How do you get a small helical protein to grip a surface where greasy side chains and exposed backbone are mixed in with charges of both signs? That was the problem at this site on methionine--tRNA ligase from Bacteria candidate phyla. The binder was a 65-residue miniprotein. Every structure and outcome here came from computational prediction, and none was measured at the bench.

Target sequence: MEFKPEITLKDFEKLDIRVATVLEASVVEGSDKLIRLVFDLGNGVKRQILTGMAKWYSPLDCIGKQTLILANLAPRKMMGLFSEGMLLSVGSDNNSKPILILLEDKVENGEEVH

Starting binder: GRSYAEALAREQFERVANDPNFVFARETVEYYVAAVRKEKGLSDEQYAEFRAVFFRLRDEYLAAQ

The predicted pose of the binder on its target:
Amino acid sequence: MEFKPEITLKDFEKLDIRVATVLEASVVEGSDKLIRLVFDLGNGVKRQILTGMAKWYSPLDCIGKQTLILANLAPRKMMGLFSEGMLLSVGSDNNSKPILILLEDKVENGEEVH
Amino acid sequence: GRSYAEALAREQFERVANDPNFVFARETVEYYVAAVRKEKGLSDEQYAEFRAVFFRLRDEYLAAQ
């Protein structure tokens, strides 16, 4: 097992990881890999994120789930849409189902991970 | 006999009620029922009944918590 290079606490504090609930989910036209998600971060704040889970998850499987997102990733254009963050997951590769990181208890959307 | 829309609403509600991670906030549920309409191709009449039954079940569920 090789760990990534060491970082400082100041480096970690640059990551804006938030609790968010999926409000919208849809397939992405022209892609068999991407699902478009819109997350509720509370207080009227929303984030659109594209994620490579379509092989294992339907849009309806995603709506209503509360999970963790990286909210301050620079926007990326993918298949003509902007992805405004990153959904955190475990074990994702071409051959295995990505596992969502779900909370032990429900919390308010927008709560920070630290 | 239950209608198709009522049966679907009960089935879909049971699924999310058994998911400990599903958020039952009203806005979230509005998006969920709209997504079911799109996926199942519900007519206007079917959707109206589906939504009414689903929200009734939600309200009963939350009142019982």
């Amino acid at each position: 097992m090789e760990f990534k290079p060491e970082i400082t606490l100041k480096d970690f504090e640059k990551l804006d990881i938030r609790v968010a609930t999926v409000l919208e989910a849809s397939v992405v036209e022209g892609s068999d890999k991407l699902i478009r998600l819109v997350f509720d971060l509370g207080n009227g704040v929303k984030r659109q994120i594209l994620t490579g889970m379509a092989k294992w998850y339907s849009p309806l499987d995603c709506i209503g789930k509360q999970t963790l997102i990286l909210a301050n990733l620079a926007p990326r254009k993918m298949m003509g849409l902007f992805s405004e963050g990153m959904l955190l997951s475990v074990g994702s590769d071409n051959n295995s189902k990505p596992i969502l990181i779900l909370l032990e208890d429900k919390v308010e959307n927008g709560e920070e991970v630290h | 006999g239950r209608s198709y829309a009522e049966a679907l609403a009960r089935e879909q509600f049971e699924r999310v009620a058994n998911d400990p991670n599903f958020v039952f906030a009203r806005e979230t549920v509005e998006y969920y029922v709209a997504a079911v309409r799109k996926e199942k191709g519900l007519s206007d009449e079917q959707y109206a009944e589906f939504r009414a039954v689903f929200f009734r079940l939600r309200d009963e569920y939350l009142a019982a918590q």

In the starting model, the binder's loop from Asp19 to Val23 lay along the target's Gly64, Lys65 and Gln66, with a backbone hydrogen bond between Val23 and Gly64. Binder helix 2 covered the target's Leu23, Leu60 and Ile63, while Arg15 in helix 1 paired with the target's Asp61. Each mutant was built on the current lead, initially this design, and compared with it.

Due to F22N, E27V and Y31F, the predicted interaction was severely undermined. In the binder, Phe22 had rested on the target's Gly64, Glu27 had paired with its Lys46, and Tyr31 had hydrogen bonded to its Glu24. The mutant gave up a ring, a charge and a hydroxyl together, and with no reliable docking I couldn't separate their effects.

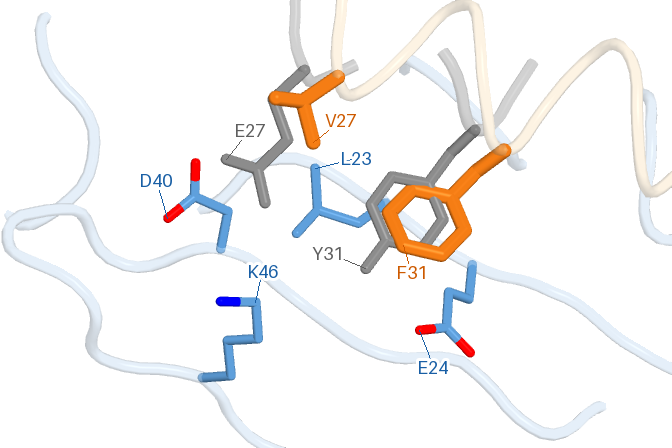
Y31F and E27V near the target's Leu23, Glu24, Asp40 and Lys46, with old side chains gray, new ones orange and target residues blue. Throughout, dashed lines are the polar contacts of just the one model drawn; some don't hold up in repeat predictions, and the text doesn't count them.

For P20E with F22L, the predicted binding outlook was strongly negative. The loop's Pro20 had made a backbone hydrogen bond to the target's Lys106. Glutamate lacks proline's rigidity and leucine lacks a flat face, so either might have unsettled the loop, but no trustworthy complex emerged.

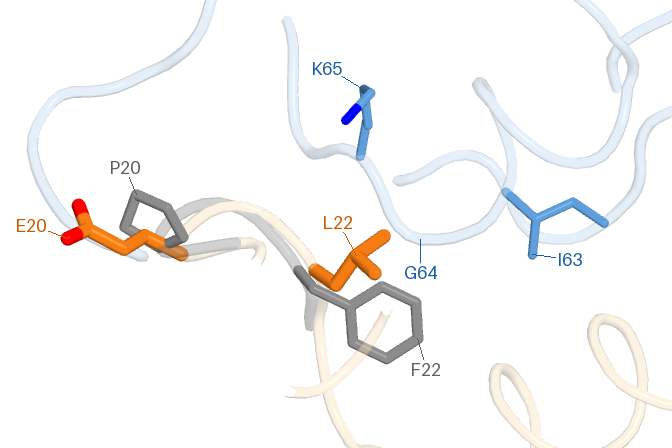
F22L and P20E beside the target's Ile63, Gly64 and Lys65.

For the P20G, T28L mutant, expected binding was far weaker than the current lead's. Glycine could have loosened the loop, and leucine could have crowded the spot where Thr28, in helix 2, had met the target's Leu23. The placement was too uncertain to check either idea.

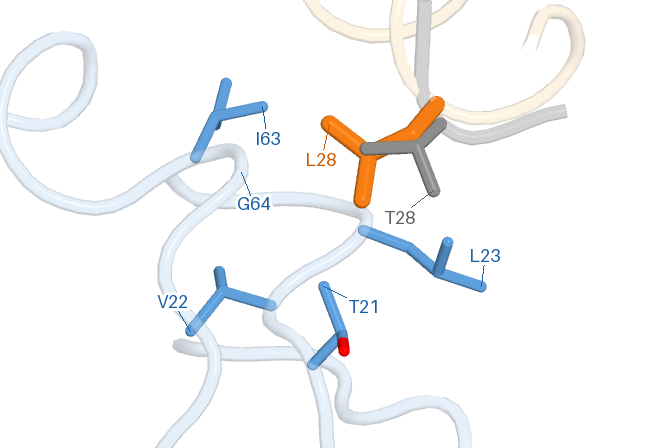
T28L near the target's Thr21, Leu23 and Ile63.

D19S, F22N and V36I together were expected to weaken the complex greatly. Serine removed the charge that Asp19 had paired with the target's Lys65, asparagine replaced the loop's ring, and isoleucine added bulk where Val36 had touched the target's Leu60. Again there was no dependable pose.

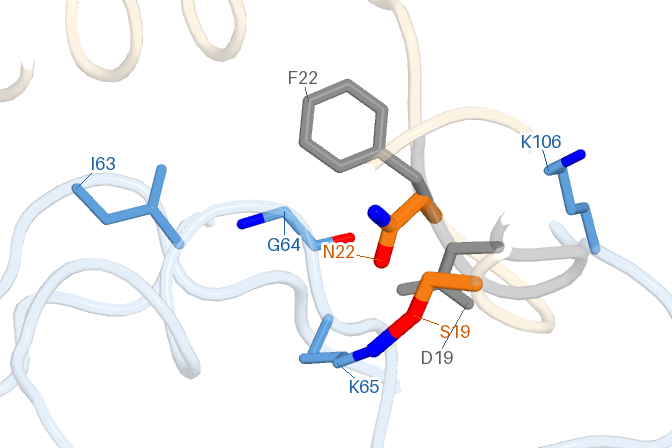
F22N and D19S near the target's Gly64, Lys65 and Lys106.

With F22Q, Y31I and E39S, the modelled interaction was badly undermined, and the binder found no convincing position. Glu39 had only grazed the target's Leu60, so I suspected the loss of the rings that had covered the target's Gly64, Leu23 and Glu24.

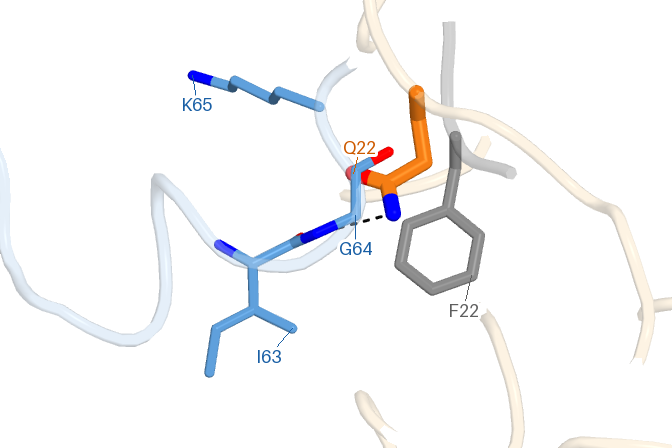
F22Q beside the target's Ile63, Gly64 and Lys65.

The predicted outlook for T28V with K38R was positive. Thr28 had leaned on the target's Leu23, whereas the similarly sized valine lightly touched its Thr21, Leu23, Ile63 and Gly64. Trading a hydroxyl for a methyl plausibly suited that greasy spot. Arg38 also brushed the target's Ala25, where lysine had held no contact, so the credit was shared. The binder's loop lost contacts with the target's Gln66, while Val23 reached its Lys106. This became the current lead.

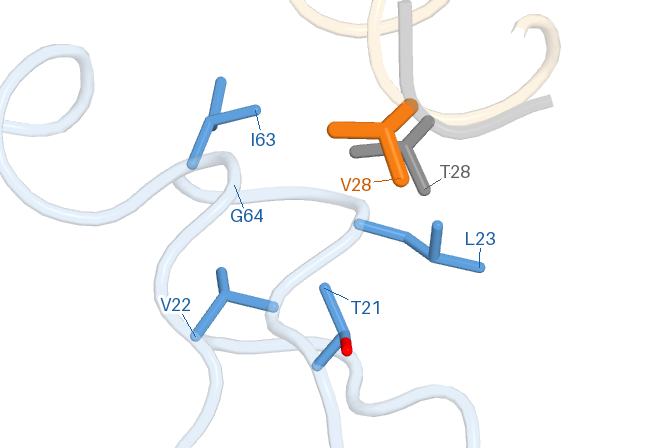
T28V among the target's Thr21, Leu23, Ile63 and Gly64.

For F22S, Y31F and E39Q, binding was expected to fall far below the current lead's. Phe31 and Gln39 kept their predecessors' packing. Ser22 made a backbone hydrogen bond to the target's Lys106 but no longer covered its Gly64, and the binder's Arg15 lost its salt bridge. The missing ring seemed the likeliest cause.

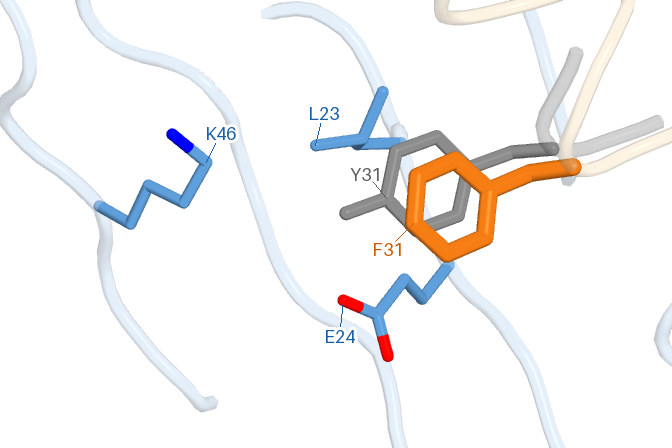
Y31F near the target's Leu23, Glu24 and Lys46.

E27L, Y32F and E39D were expected to leave the complex about as strong as before. Leu27 gave up the salt bridge to the target's Lys46 but also escaped repulsion from its Asp40, perhaps an even trade. Phe32 covered the target's Leu60 and Ile63 as tyrosine had, while the shorter Asp39 only skimmed Leu60. The binder's Asn21 gained a backbone hydrogen bond to the target's Gln66. None of these changes was kept from this mutant.

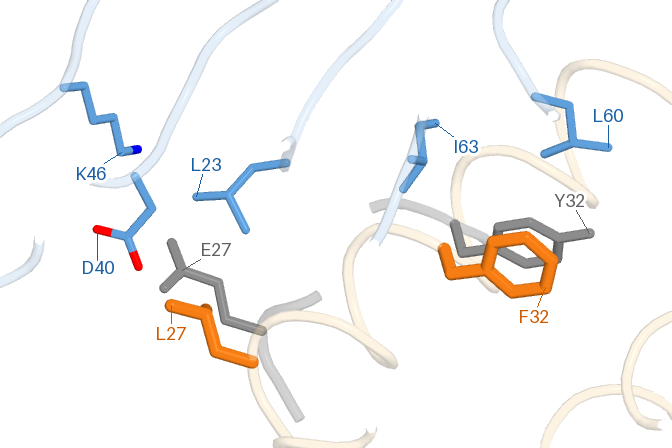
Y32F and E27L with the target's Leu23, Asp40, Lys46, Leu60 and Ile63.

Due to Y31H, Y32F and V36Q, all in helix 2, the predicted interaction was reinforced. The partners on the target stayed the same: Leu23 and Glu24 for His31, Leu60 and Ile63 for Phe32, and Leu60 for Gln36. The binder's Glu39 gained the target's Pro59, though Arg15 lost its salt bridge. Histidine may have suited a half-polar edge and phenylalanine a greasy patch, but the contacts did not single out a cause. All three were carried forward.

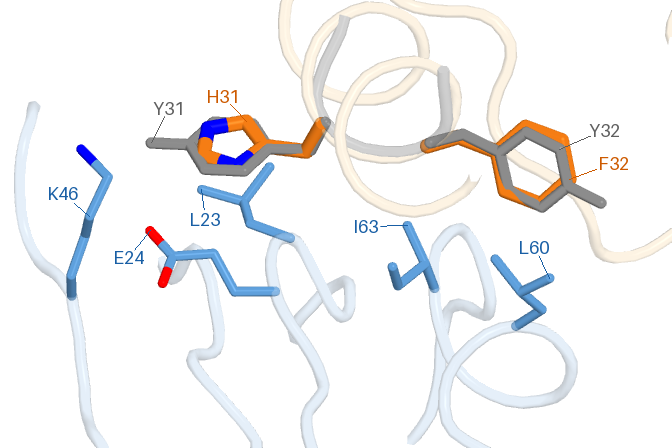
Y31H and Y32F against the target's Leu23, Glu24, Leu60 and Ile63.

F22Y with A35L had a strongly negative predicted outlook. Tyr22 still lay on the target's Gly64, and Leu35 pressed on its Pro59, Leu60 and Ile63, where alanine had made only slight contact. However, the binder's Arg38 lost the hydrogen bond it had by then formed with the target's Ala25 backbone, and Val23 and Glu39 lost packing. The extra bulk may have propped the helix away.

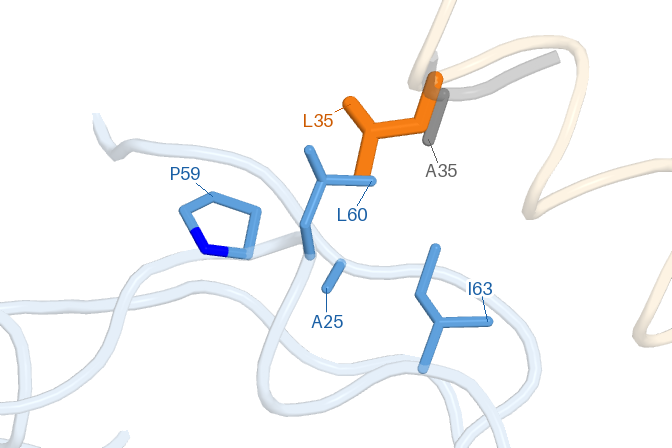
A35L near the target's Ala25, Pro59, Leu60 and Ile63.

For the D19G, F22M mutant, I'd have expected much weaker binding than the current lead's, going by the model. Met22 still reached the target's Gly64, but Gly19 had no charge for its Lys65, and the binder's Pro20 lost its hydrogen bond to the target's Lys106. Arg15 recovered its salt bridge, which apparently couldn't make up for a more flexible loop.

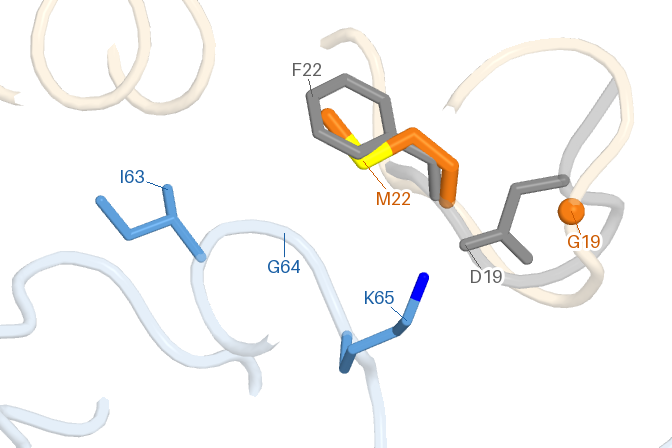
F22M and D19G beside the target's Ile63, Gly64 and Lys65.

Y4F in helix 1, with Q46E and R58Y in helix 3, was expected to strengthen the complex. None of these positions held a steady target contact before or after. Elsewhere, the binder's Arg15 regained the target's Asp61, and Phe22 added packing on the target's Ile63. Any benefit was presumably indirect, perhaps through the binder's fold or overall charge. This mutant became the current lead.

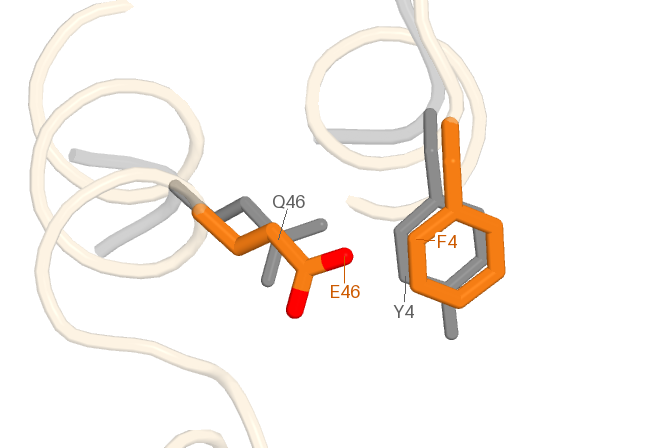
Y4F and Q46E, with no target residue close enough to draw.

With A35Y, R38E and E39Q, the computed interaction was heavily undermined. Tyr35 packed on the target's Pro59, Leu60 and Ile63, as leucine had. Glu38 could not donate arginine's hydrogen bond to the target's Ala25 backbone, and Gln39 slipped off its Pro59. Crowding at position 35 was again plausible, though not isolated.

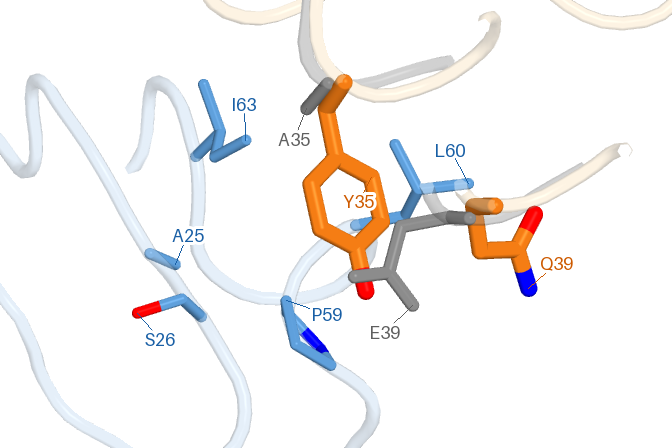
A35Y and E39Q near the target's Ala25, Pro59, Leu60 and Ile63.

The predicted outlook for H31Y, F32Y and Q36V was negative. These restored the starting residues, and each touched the same target residues as the one it replaced. That supported His31, Phe32 and Gln36 as a set, although the contacts didn't explain why.

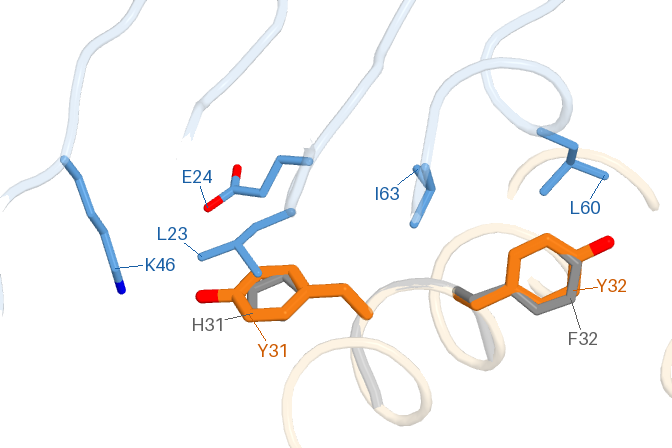
H31Y and F32Y against the target's Leu23, Glu24, Leu60 and Ile63.

For D19N, F22Y and E27P, expected binding was far weaker than the current lead's. Neutral Asn19 lost the salt bridge to the target's Lys65, and Pro27 hardly reached the target's Leu23, where glutamate had packed. Tyr22 kept phenylalanine's partners. The lost charge, the added hydroxyl or a proline in helix 2 could each have contributed.

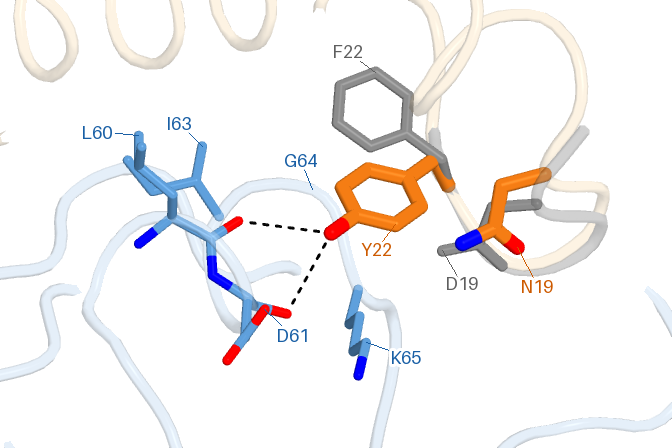
F22Y and D19N near the target's Asp61, Ile63, Gly64 and Lys65.

F32M with R38L was expected to weaken the complex. Met32 held the target's Ile63 but let go of Leu60, suggesting that a ring spanned the pair better. Leu38 had no side-chain donor for the target's Ala25 backbone, and the binder's Arg15 again lost its salt bridge.

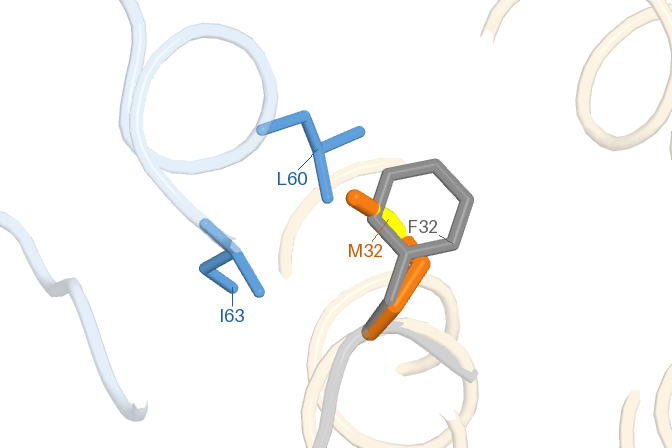
F32M beside the target's Leu60 and Ile63.

Due to P20D, V28W and F32I, the predicted interaction was severely undermined, leaving no credible docked arrangement. The mutant removed the loop's proline, put a very large ring in valine's niche, and lost the ring over the target's Leu60 and Ile63. Any of these might have been enough.

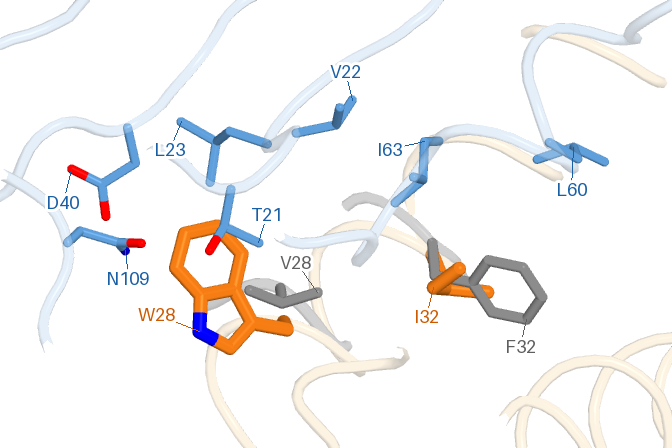
V28W and F32I near the target's Thr21, Leu23, Leu60 and Ile63.

The best design overall carried Y4F, T28V, Y31H, Y32F, V36Q, K38R, Q46E and R58Y. It had a confidently modelled interface and was predicted to bind far better than the start.

Final binder: GRSFAEALAREQFERVANDPNFVFAREVVEHFVAAQRREKGLSDEEYAEFRAVFFRLYDEYLAAQ

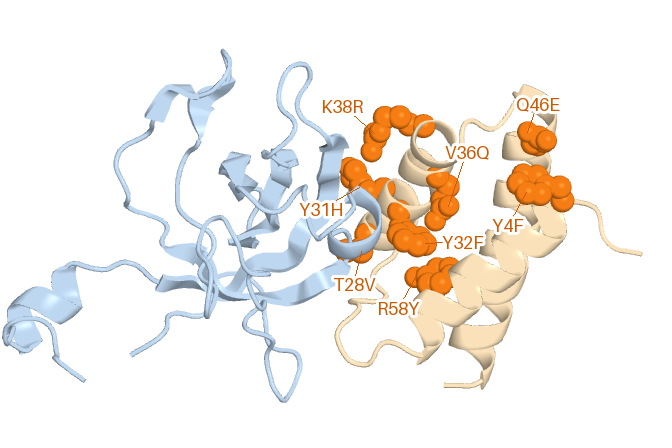
The final complex, with the target pale blue, the binder pale orange and side chains that differ from the start as orange spheres.

So what did this target want? The predictions favored a binder loop with Asp19 facing the target's Lys65, Pro20 by its Lys106, Phe22 over its Ile63 and Gly64, and Val23 bonded to the Gly64 backbone. Every mutant that replaced Asp19, Pro20 or Phe22 fared far worse, although each carried other changes too.

In helix 2, they favored a compact nonpolar Val28, a Phe32 ring across the target's Leu60 and Ile63, and a small Ala35. Polar residues suited the rim: His31 by the target's Leu23 and Glu24, Gln36 and Glu39 over its Leu60, and Arg38 bonded to its Ala25 backbone. Arg15's salt bridge to the target's Asp61 appeared helpful but not essential. The predictions argued against loosening the loop, dropping the rings at binder positions 22 and 32, or adding bulk at 28 and 35, even when a larger side chain touched more of the target.